Side-chain edits in a nanobody against a Streptomyces DUF4333 domain

How can a binder grip a surface where small greasy patches lie among threonines, aspartates and exposed backbone? Burying the nonpolar groups is favorable, but each polar group covered along the way loses its water and needs another partner. A nanobody faced this problem on a DUF4333 domain-containing protein from Streptomyces. All structures and affinity rankings here were computed, not measured.

Target sequence: MTTRNGHTVSKDKLADTVAERLAATTGQAKPDITCPEALEGKADATTRCTLTAADGSTLGVTVTVSAVDGDNVDFDIKADDTPTPAS

Starting nanobody: EVQLVESGGGLVQPGGSLRLSCAASDYTGIPLVMGWYRQAPGKGREFVAAINIDGRTKYADSVKGRFTISRDNSKNTVYLQMNSLRAEDTAVYYCAAFGLLYGASLYWGQGTQVTVSS

The predicted pose of the binder on its target:
């Protein structure tokens, strides 16, 4: 992942990256991902994004910077084990 | 249409074992999370175990050490090995799958009865 400024990944770019990675892993369509804030391009920086399903259920997604190589940032993306049903 | 079909329930003595299976039919791709929930009479549905696409697992405290969840992604099937069963494990067990198919959704099976009784 390449940051625009070499310092942070915008929340929208992060959400798109998470959506692309989850689609690739599952072999399914890109989900609706919302991330609450930009993520610092620094090892071990972490944030909690949310996957929202069409039925209103949600799944938390933890995103952690796993490596930084110049302007390139790698992420570890881990979905939660238990979704929250739609209310 | 996606369907989750549970099997392997039944009547068992305390201390016995059962193995539940749940296959997701008409499911394109691989569910991100699969799991098991249970509902005893007069109670709400409670979490039992879950397994992520990468193999990470989570268990309710009440079943740790006795139950083992596994999945076979080539068959979109999740399993629950239940050992050292107790009367309080008596419930309808529901398979659940969360995936990104059709804009992401949580799917439920119809349930399979597990009864632990002398």

Numbering runs sequentially along each chain, without an antibody scheme. Each candidate was made from, and compared with, the parent, meaning the best design up to that point. Edited residues always belong to the binder.

1. The first candidate had tryptophan in place of Leu32, a CDR1 residue that rested against the target's Thr26, Leu59 and Ala79. Predicted affinity decreased sharply, and the edit was dropped. No reliable complex emerged, perhaps because the indole was too large for the space between helix and strands.

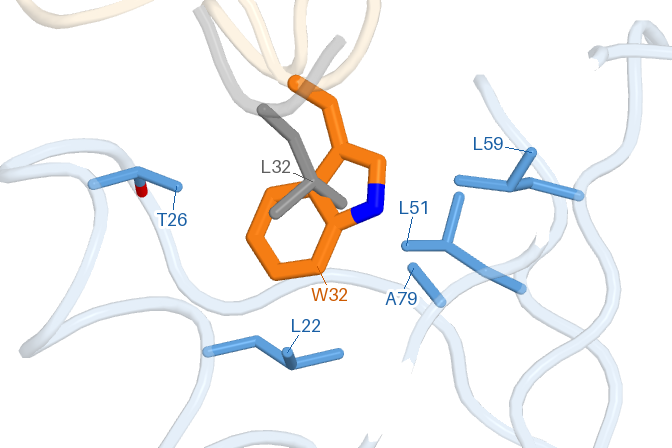
Tryptophan in place of Leu32 near Thr26, Leu59 and Ala79, with the old side chain gray, the new one orange and target residues blue. Throughout, dashed lines are the polar contacts of just the one model drawn; only those that persist from model to model count as bonds in the text.

2. In CDR3, tryptophan went in place of Phe98, which lay across the target's Leu51, Ala53, Leu59 and Pro83. Predicted affinity held steady, so the parent stayed. The indole kept only Pro83, and the binder's Gly103 and Ala104 lost their backbone bonds to target Ala54. New packing of Leu101 against the target's Gln28 may have partly compensated.

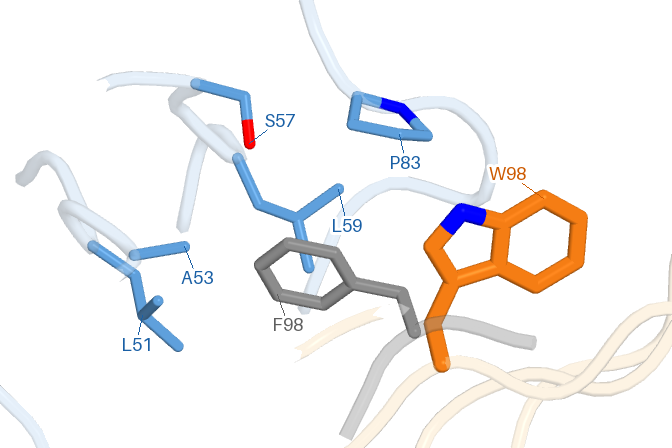
Tryptophan in place of Phe98, with target Leu51, Ala53, Leu59 and Pro83.

3. Lysine was put in place of Ile53, a CDR2 residue leaning on the target's helical Thr25 and Thr26. A large decrease in predicted affinity ruled it out. The complex could not be modelled with confidence; plausibly, a flexible, charged chain covered these threonines less well than a compact hydrocarbon.

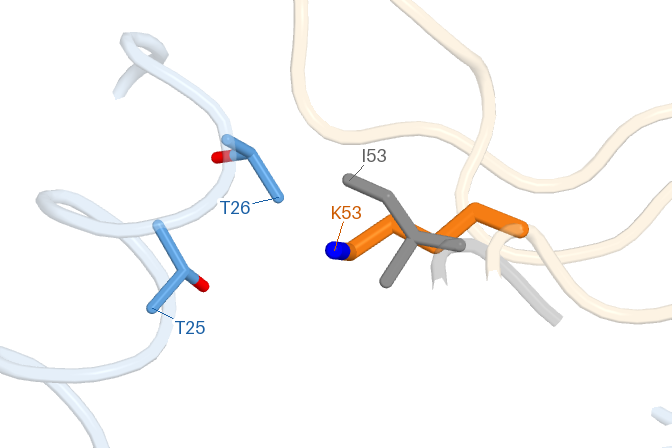
Lysine in place of Ile53, beside target Thr25 and Thr26.

4. This candidate combined threonine in place of Tyr27 with glutamine in place of Gly29. The tyrosine had hydrogen-bonded to the target's Gln28, while the glycine grazed target residues Thr26 to Gln28. Predicted affinity decreased steeply, and neither edit was kept. With no trustworthy structure, the result could not be assigned to either alone.

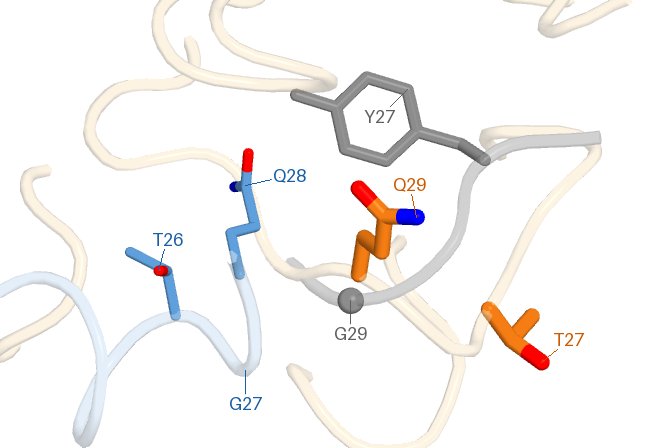
Threonine in place of Tyr27 and glutamine in place of Gly29, near target Thr26, Gly27 and Gln28.

5. Asparagine in place of Thr28 came with histidine in place of Leu106. The binder's Thr28 had a backbone hydrogen bond to the target's Gln28; Leu106 had one to Asp55 and also packed against Pro83. The pair decreased predicted affinity and was discarded. Asn28 kept its bond, but His106 only brushed Asp55, and the binder's Ala104 lost hold of target Ala53 and Ala54. That suggested trouble in CDR3, although the histidine was never tested alone.

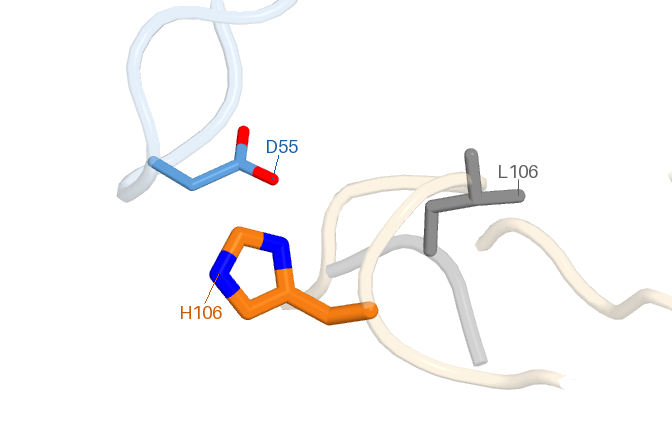
Histidine in place of Leu106 near target Asp55, with the old binder laid onto the new pose.

6. Isoleucine was tried in place of Gly103, which was hydrogen-bonded, backbone to backbone, with the target's Ala54. Predicted affinity decreased, leaving the parent in place. The isoleucine packed against Ala54, but the bond was gone. A branched side chain probably hindered the close approach or backbone angles that glycine allowed.

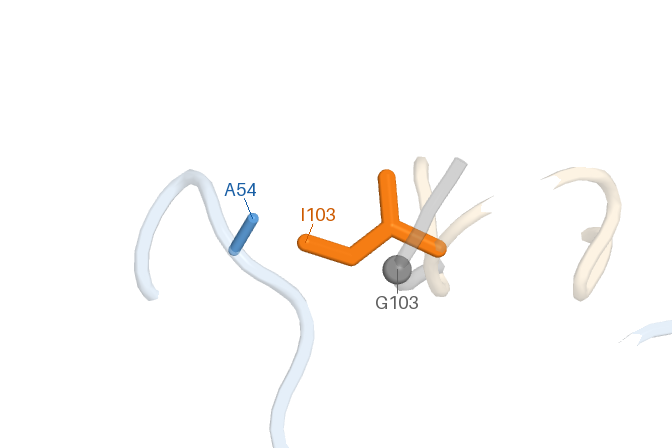
Isoleucine in place of Gly103, next to target Ala54.

7. Histidine went in place of Ile30, whose backbone bonded to that of the target's Thr26. Predicted affinity increased, and this candidate became the parent. The bond persisted, while the binder's Leu101 gained packing on target Gln28 and Tyr27 lost its hydrogen bond there. Since histidine added no contact of its own, removing the branched isoleucine may have let the loop settle better.

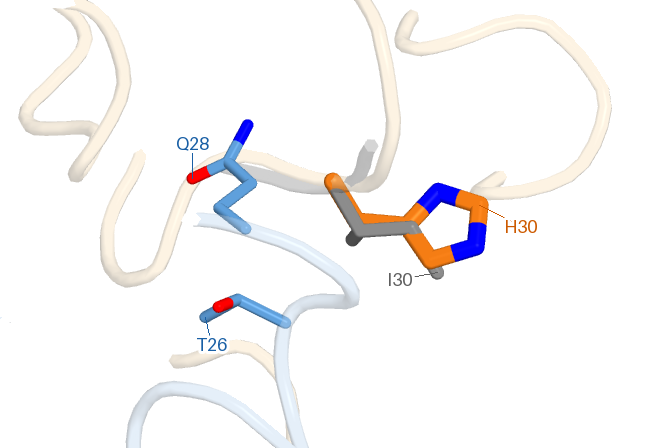
Histidine in place of Ile30, with target Thr26 and Gln28.

8. The next candidate carried isoleucine in place of Val33, which packed against the target's Asp81, and serine in place of Gly99, which skimmed its Gln28. Together they increased predicted affinity, and both were carried forward. Ile33 reached Leu59 as well as Asp81, whereas Ser99 remained peripheral. The binder's Ser105 gained contact with Asp55, but Leu32 lost Leu22 and Leu59, and Ala50 lost Asp81. Packing had been redistributed, and neither edit could be credited alone.

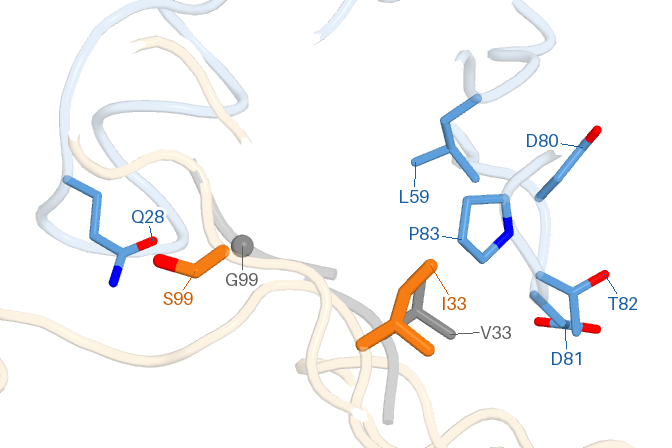
Isoleucine in place of Val33 and serine in place of Gly99, with target Gln28, Leu59 and Asp81.

9. Leucine in place of Pro31 was paired with glutamate in place of Arg56. The proline hardly met the target's Gln28. The arginine lay against target Lys78 despite their like charges, bonded to the Ala79 backbone and formed a salt bridge with Asp81. Predicted affinity showed a large decrease, and the parent was retained. No dependable pose was found. Glutamate might have repelled Asp81, or losing proline might have loosened CDR1.

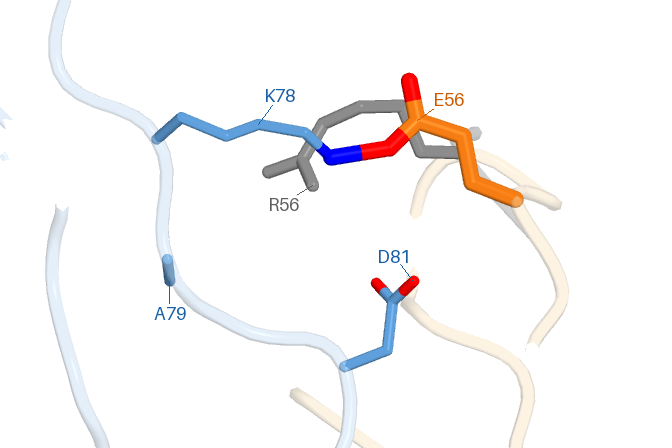
Glutamate in place of Arg56, near target Lys78, Ala79 and Asp81.

10. Valine returned in place of Ile33, which touched the target's Leu59 and Asp81. Predicted affinity was essentially unchanged, and the parent kept isoleucine. Valine no longer reached Leu59, but the binder's Leu32 regained it and Ala50 regained Asp81. Neighbors apparently made up for the missing carbon, hinting that the earlier gain owed something to position 99.

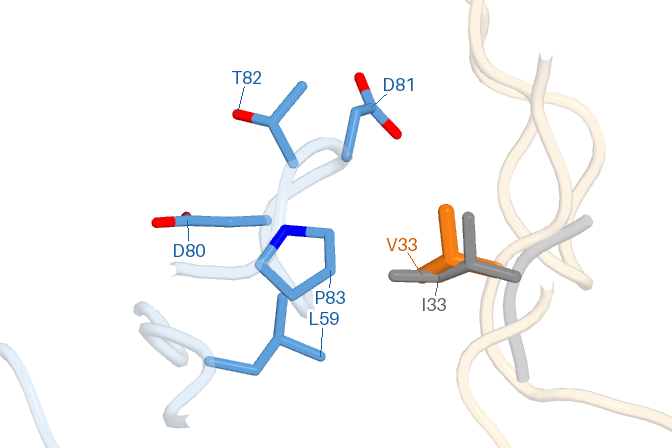
Valine in place of Ile33, with target Leu59 and Asp81.

11. Isoleucine was put in place of Leu100, which nestled among the target's Leu22, Thr26, Gln28 and Pro31 and made a backbone hydrogen bond to Gln28. Predicted affinity decreased greatly, and the edit was rejected. Yet isoleucine kept all those partners. Elsewhere, the binder's Asn52 gained a bond to Asp81, while Arg56 and Ser105 lost packing on Lys78 and Asp55. These shifts hardly explained so large an effect; branching nearer the backbone may have strained the fit.

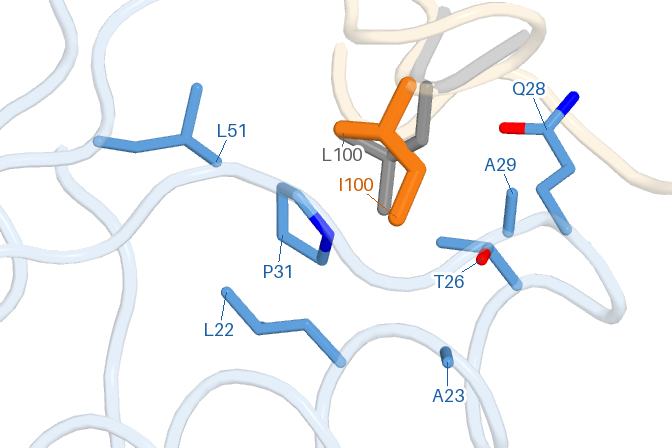
Isoleucine in place of Leu100, among target Leu22, Thr26, Gln28 and Pro31.

12. Valine went in place of both Ile33, which contacted the target's Leu59 and Asp81, and Ser99, at the fringe of its Gln28. No clear change in predicted affinity followed, so the parent stood. The binder's Leu32 and Ala50 again filled in, and Asn52 bonded to Asp81. Val99 stayed as peripheral as serine, suggesting that the hydroxyl was dispensable.

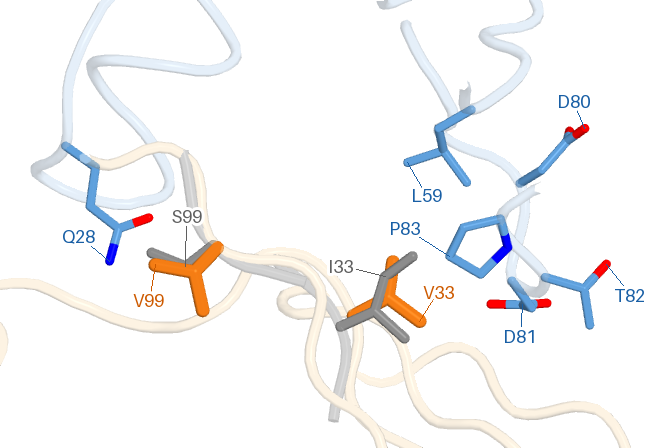
Valine in place of Ile33 and Ser99, with target Gln28, Leu59 and Asp81.

13. Threonine was tried alone in place of Tyr27, which by now had no consistent target contact. An increase in predicted affinity made this the new parent. Thr27 only grazed the target's Gln28, and the binder's Asn52 gained a hydrogen bond to Asp81, so any benefit was probably indirect. The result cast suspicion on Gln29 in candidate 4, though that parent had still used its tyrosine.

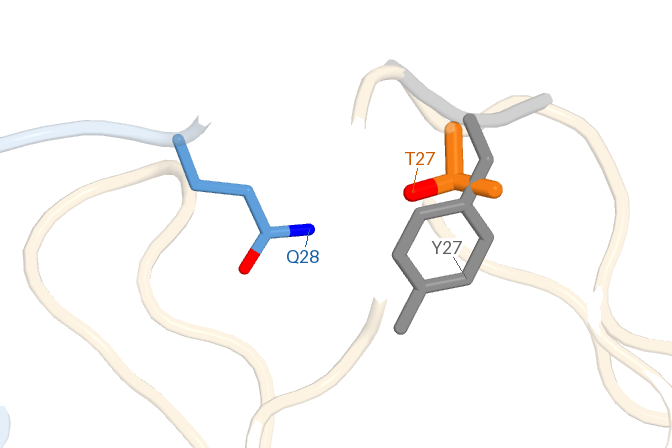
Threonine in place of Tyr27, near target Gln28.

14. Glycine went in place of His30, whose backbone paired with the target's Thr26. Predicted affinity stayed level, and histidine was retained. Glycine preserved the pairing, and both it and the binder's Thr27 formed hydrogen bonds to target Gln28. The imidazole therefore seemed unnecessary, consistent with a position that worked through its backbone.

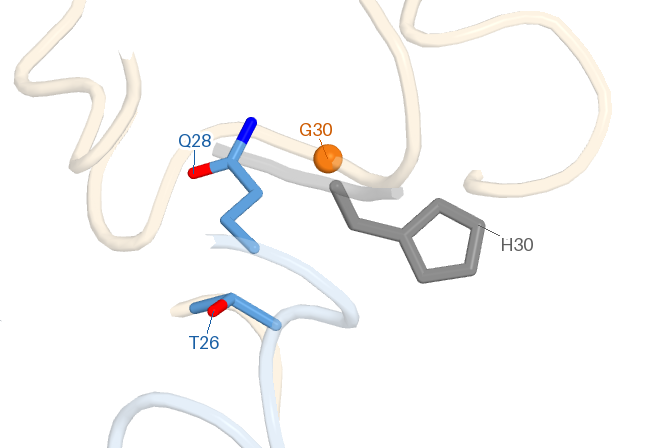
Glycine in place of His30, with target Thr26 and Gln28.

15. Arginine was put in place of Phe98, the ring covering the target's Leu51, Ala53, Leu59 and Pro83. The decrease in predicted affinity was large, and the edit was abandoned. No confident complex formed. Since tryptophan had been tolerated, the likely difficulty was burying a charge on this nonpolar patch.

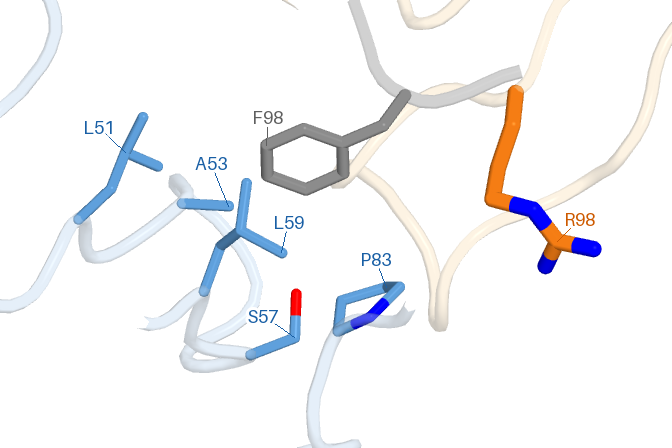
Arginine in place of Phe98, with target Leu51, Ala53, Leu59 and Pro83.

16. Glutamine in place of His30 accompanied arginine in place of Ser105. The histidine had its backbone bond to the target's Thr26, and the serine rested against its Asp55. Predicted affinity remained about the same, and neither edit was adopted. Both interactions survived, but Arg105 made no salt bridge with Asp55, which may explain why the added charge brought no evident benefit.

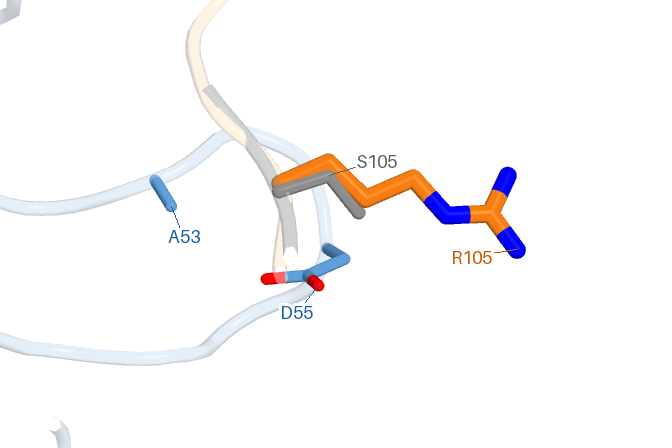
Arginine in place of Ser105, near target Ala53 and Asp55.

17. This candidate had valine in place of Gly29, which skirted target residues Thr26 to Gln28, and methionine in place of Ile33, which packed against Leu59 and Asp81. Predicted affinity decreased sharply, and both were dropped. The binding pose was uncertain. As in candidate 4, Gly29 had been replaced, hinting that the loop needed glycine, but methionine could also have crowded the interface.

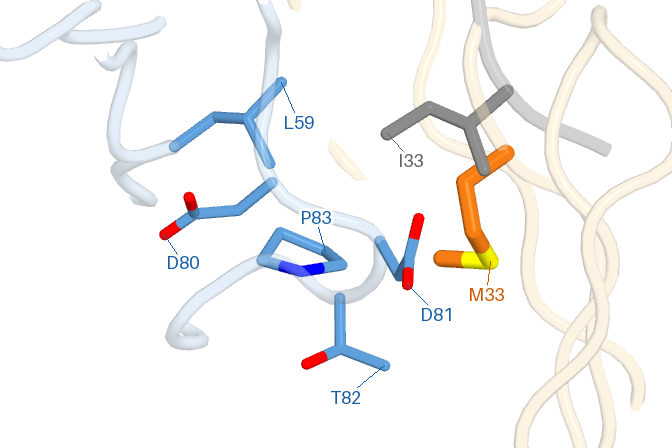
Methionine in place of Ile33, with target Leu59 and Asp81.

18. Valine went in place of the binder's Thr28, which made a backbone hydrogen bond to the target's Gln28. Swapping hydroxyl for methyl decreased predicted affinity greatly, so the parent stayed. That bond disappeared, as did those from His30 to target Thr26 and Asn52 to Asp81. Ile53 also left Thr25, although Leu100 gained packing on Gln28. Asparagine had preserved the Gln28 bond, so a polar side chain here may help shape CDR1.

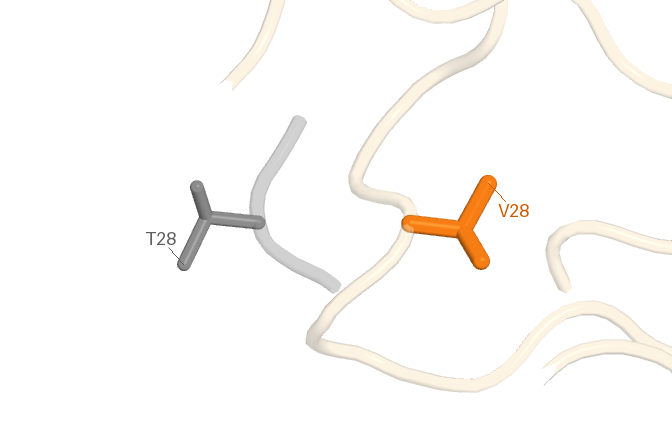
Valine in place of Thr28, with the old binder laid onto the new pose and no target residue close enough to draw.

19. Leucine was tried in place of Ala104, which sat against the target's Ala53 and paired with the backbone of Ala54. Predicted affinity decreased steeply, and the edit was set aside. No credible pose remained, probably because the larger side chain could not fit where the backbones met.

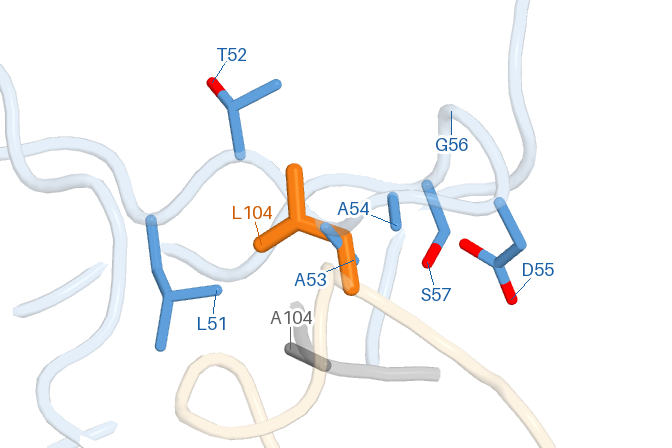
Leucine in place of Ala104 near target Ala53, Ala54 and Asp55, with the variant laid onto the earlier design's pose.

The best design overall was candidate 13, carrying Thr27, His30, Ile33 and Ser99. Its interface was modelled with confidence, and its predicted affinity had increased greatly over the start.

Final nanobody: EVQLVESGGGLVQPGGSLRLSCAASDTTGHPLIMGWYRQAPGKGREFVAAINIDGRTKYADSVKGRFTISRDNSKNTVYLQMNSLRAEDTAVYYCAAFSLLYGASLYWGQGTQVTVSS

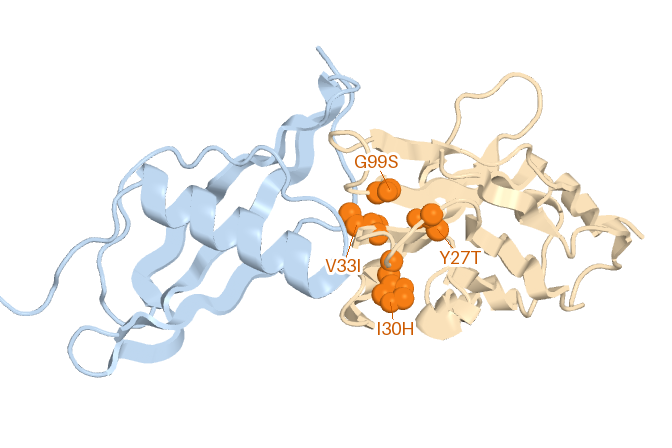
The final complex, with the target pale blue, the binder pale orange and side chains that differ from the start as orange spheres.

For this target, the predictions favored closely fitted nonpolar side chains: an aromatic at binder position 98 over the target's Leu51, Ala53, Leu59 and Pro83, leucine at 100 beside Leu22 and Pro31, leucine at 32 and isoleucine at 53 against Thr26, and valine or isoleucine at 33. The binder's Asn52 and Arg56 supplied polar partners for target Asp81, although neither was tested alone.

They also favored preserving backbone hydrogen bonds, with threonine at binder position 28 by the target's Gln28, histidine or glycine at 30 by Thr26, and small Gly103 and Ala104 by Ala54. Threonine was preferred to an idle tyrosine at 27, and keeping Gly29 and Leu106 looked prudent on the evidence of paired edits. The changes to avoid were positive charge at 53 or 98, added bulk at 32, 103 or 104, and the deceptively conservative valine at 28 and isoleucine at 100.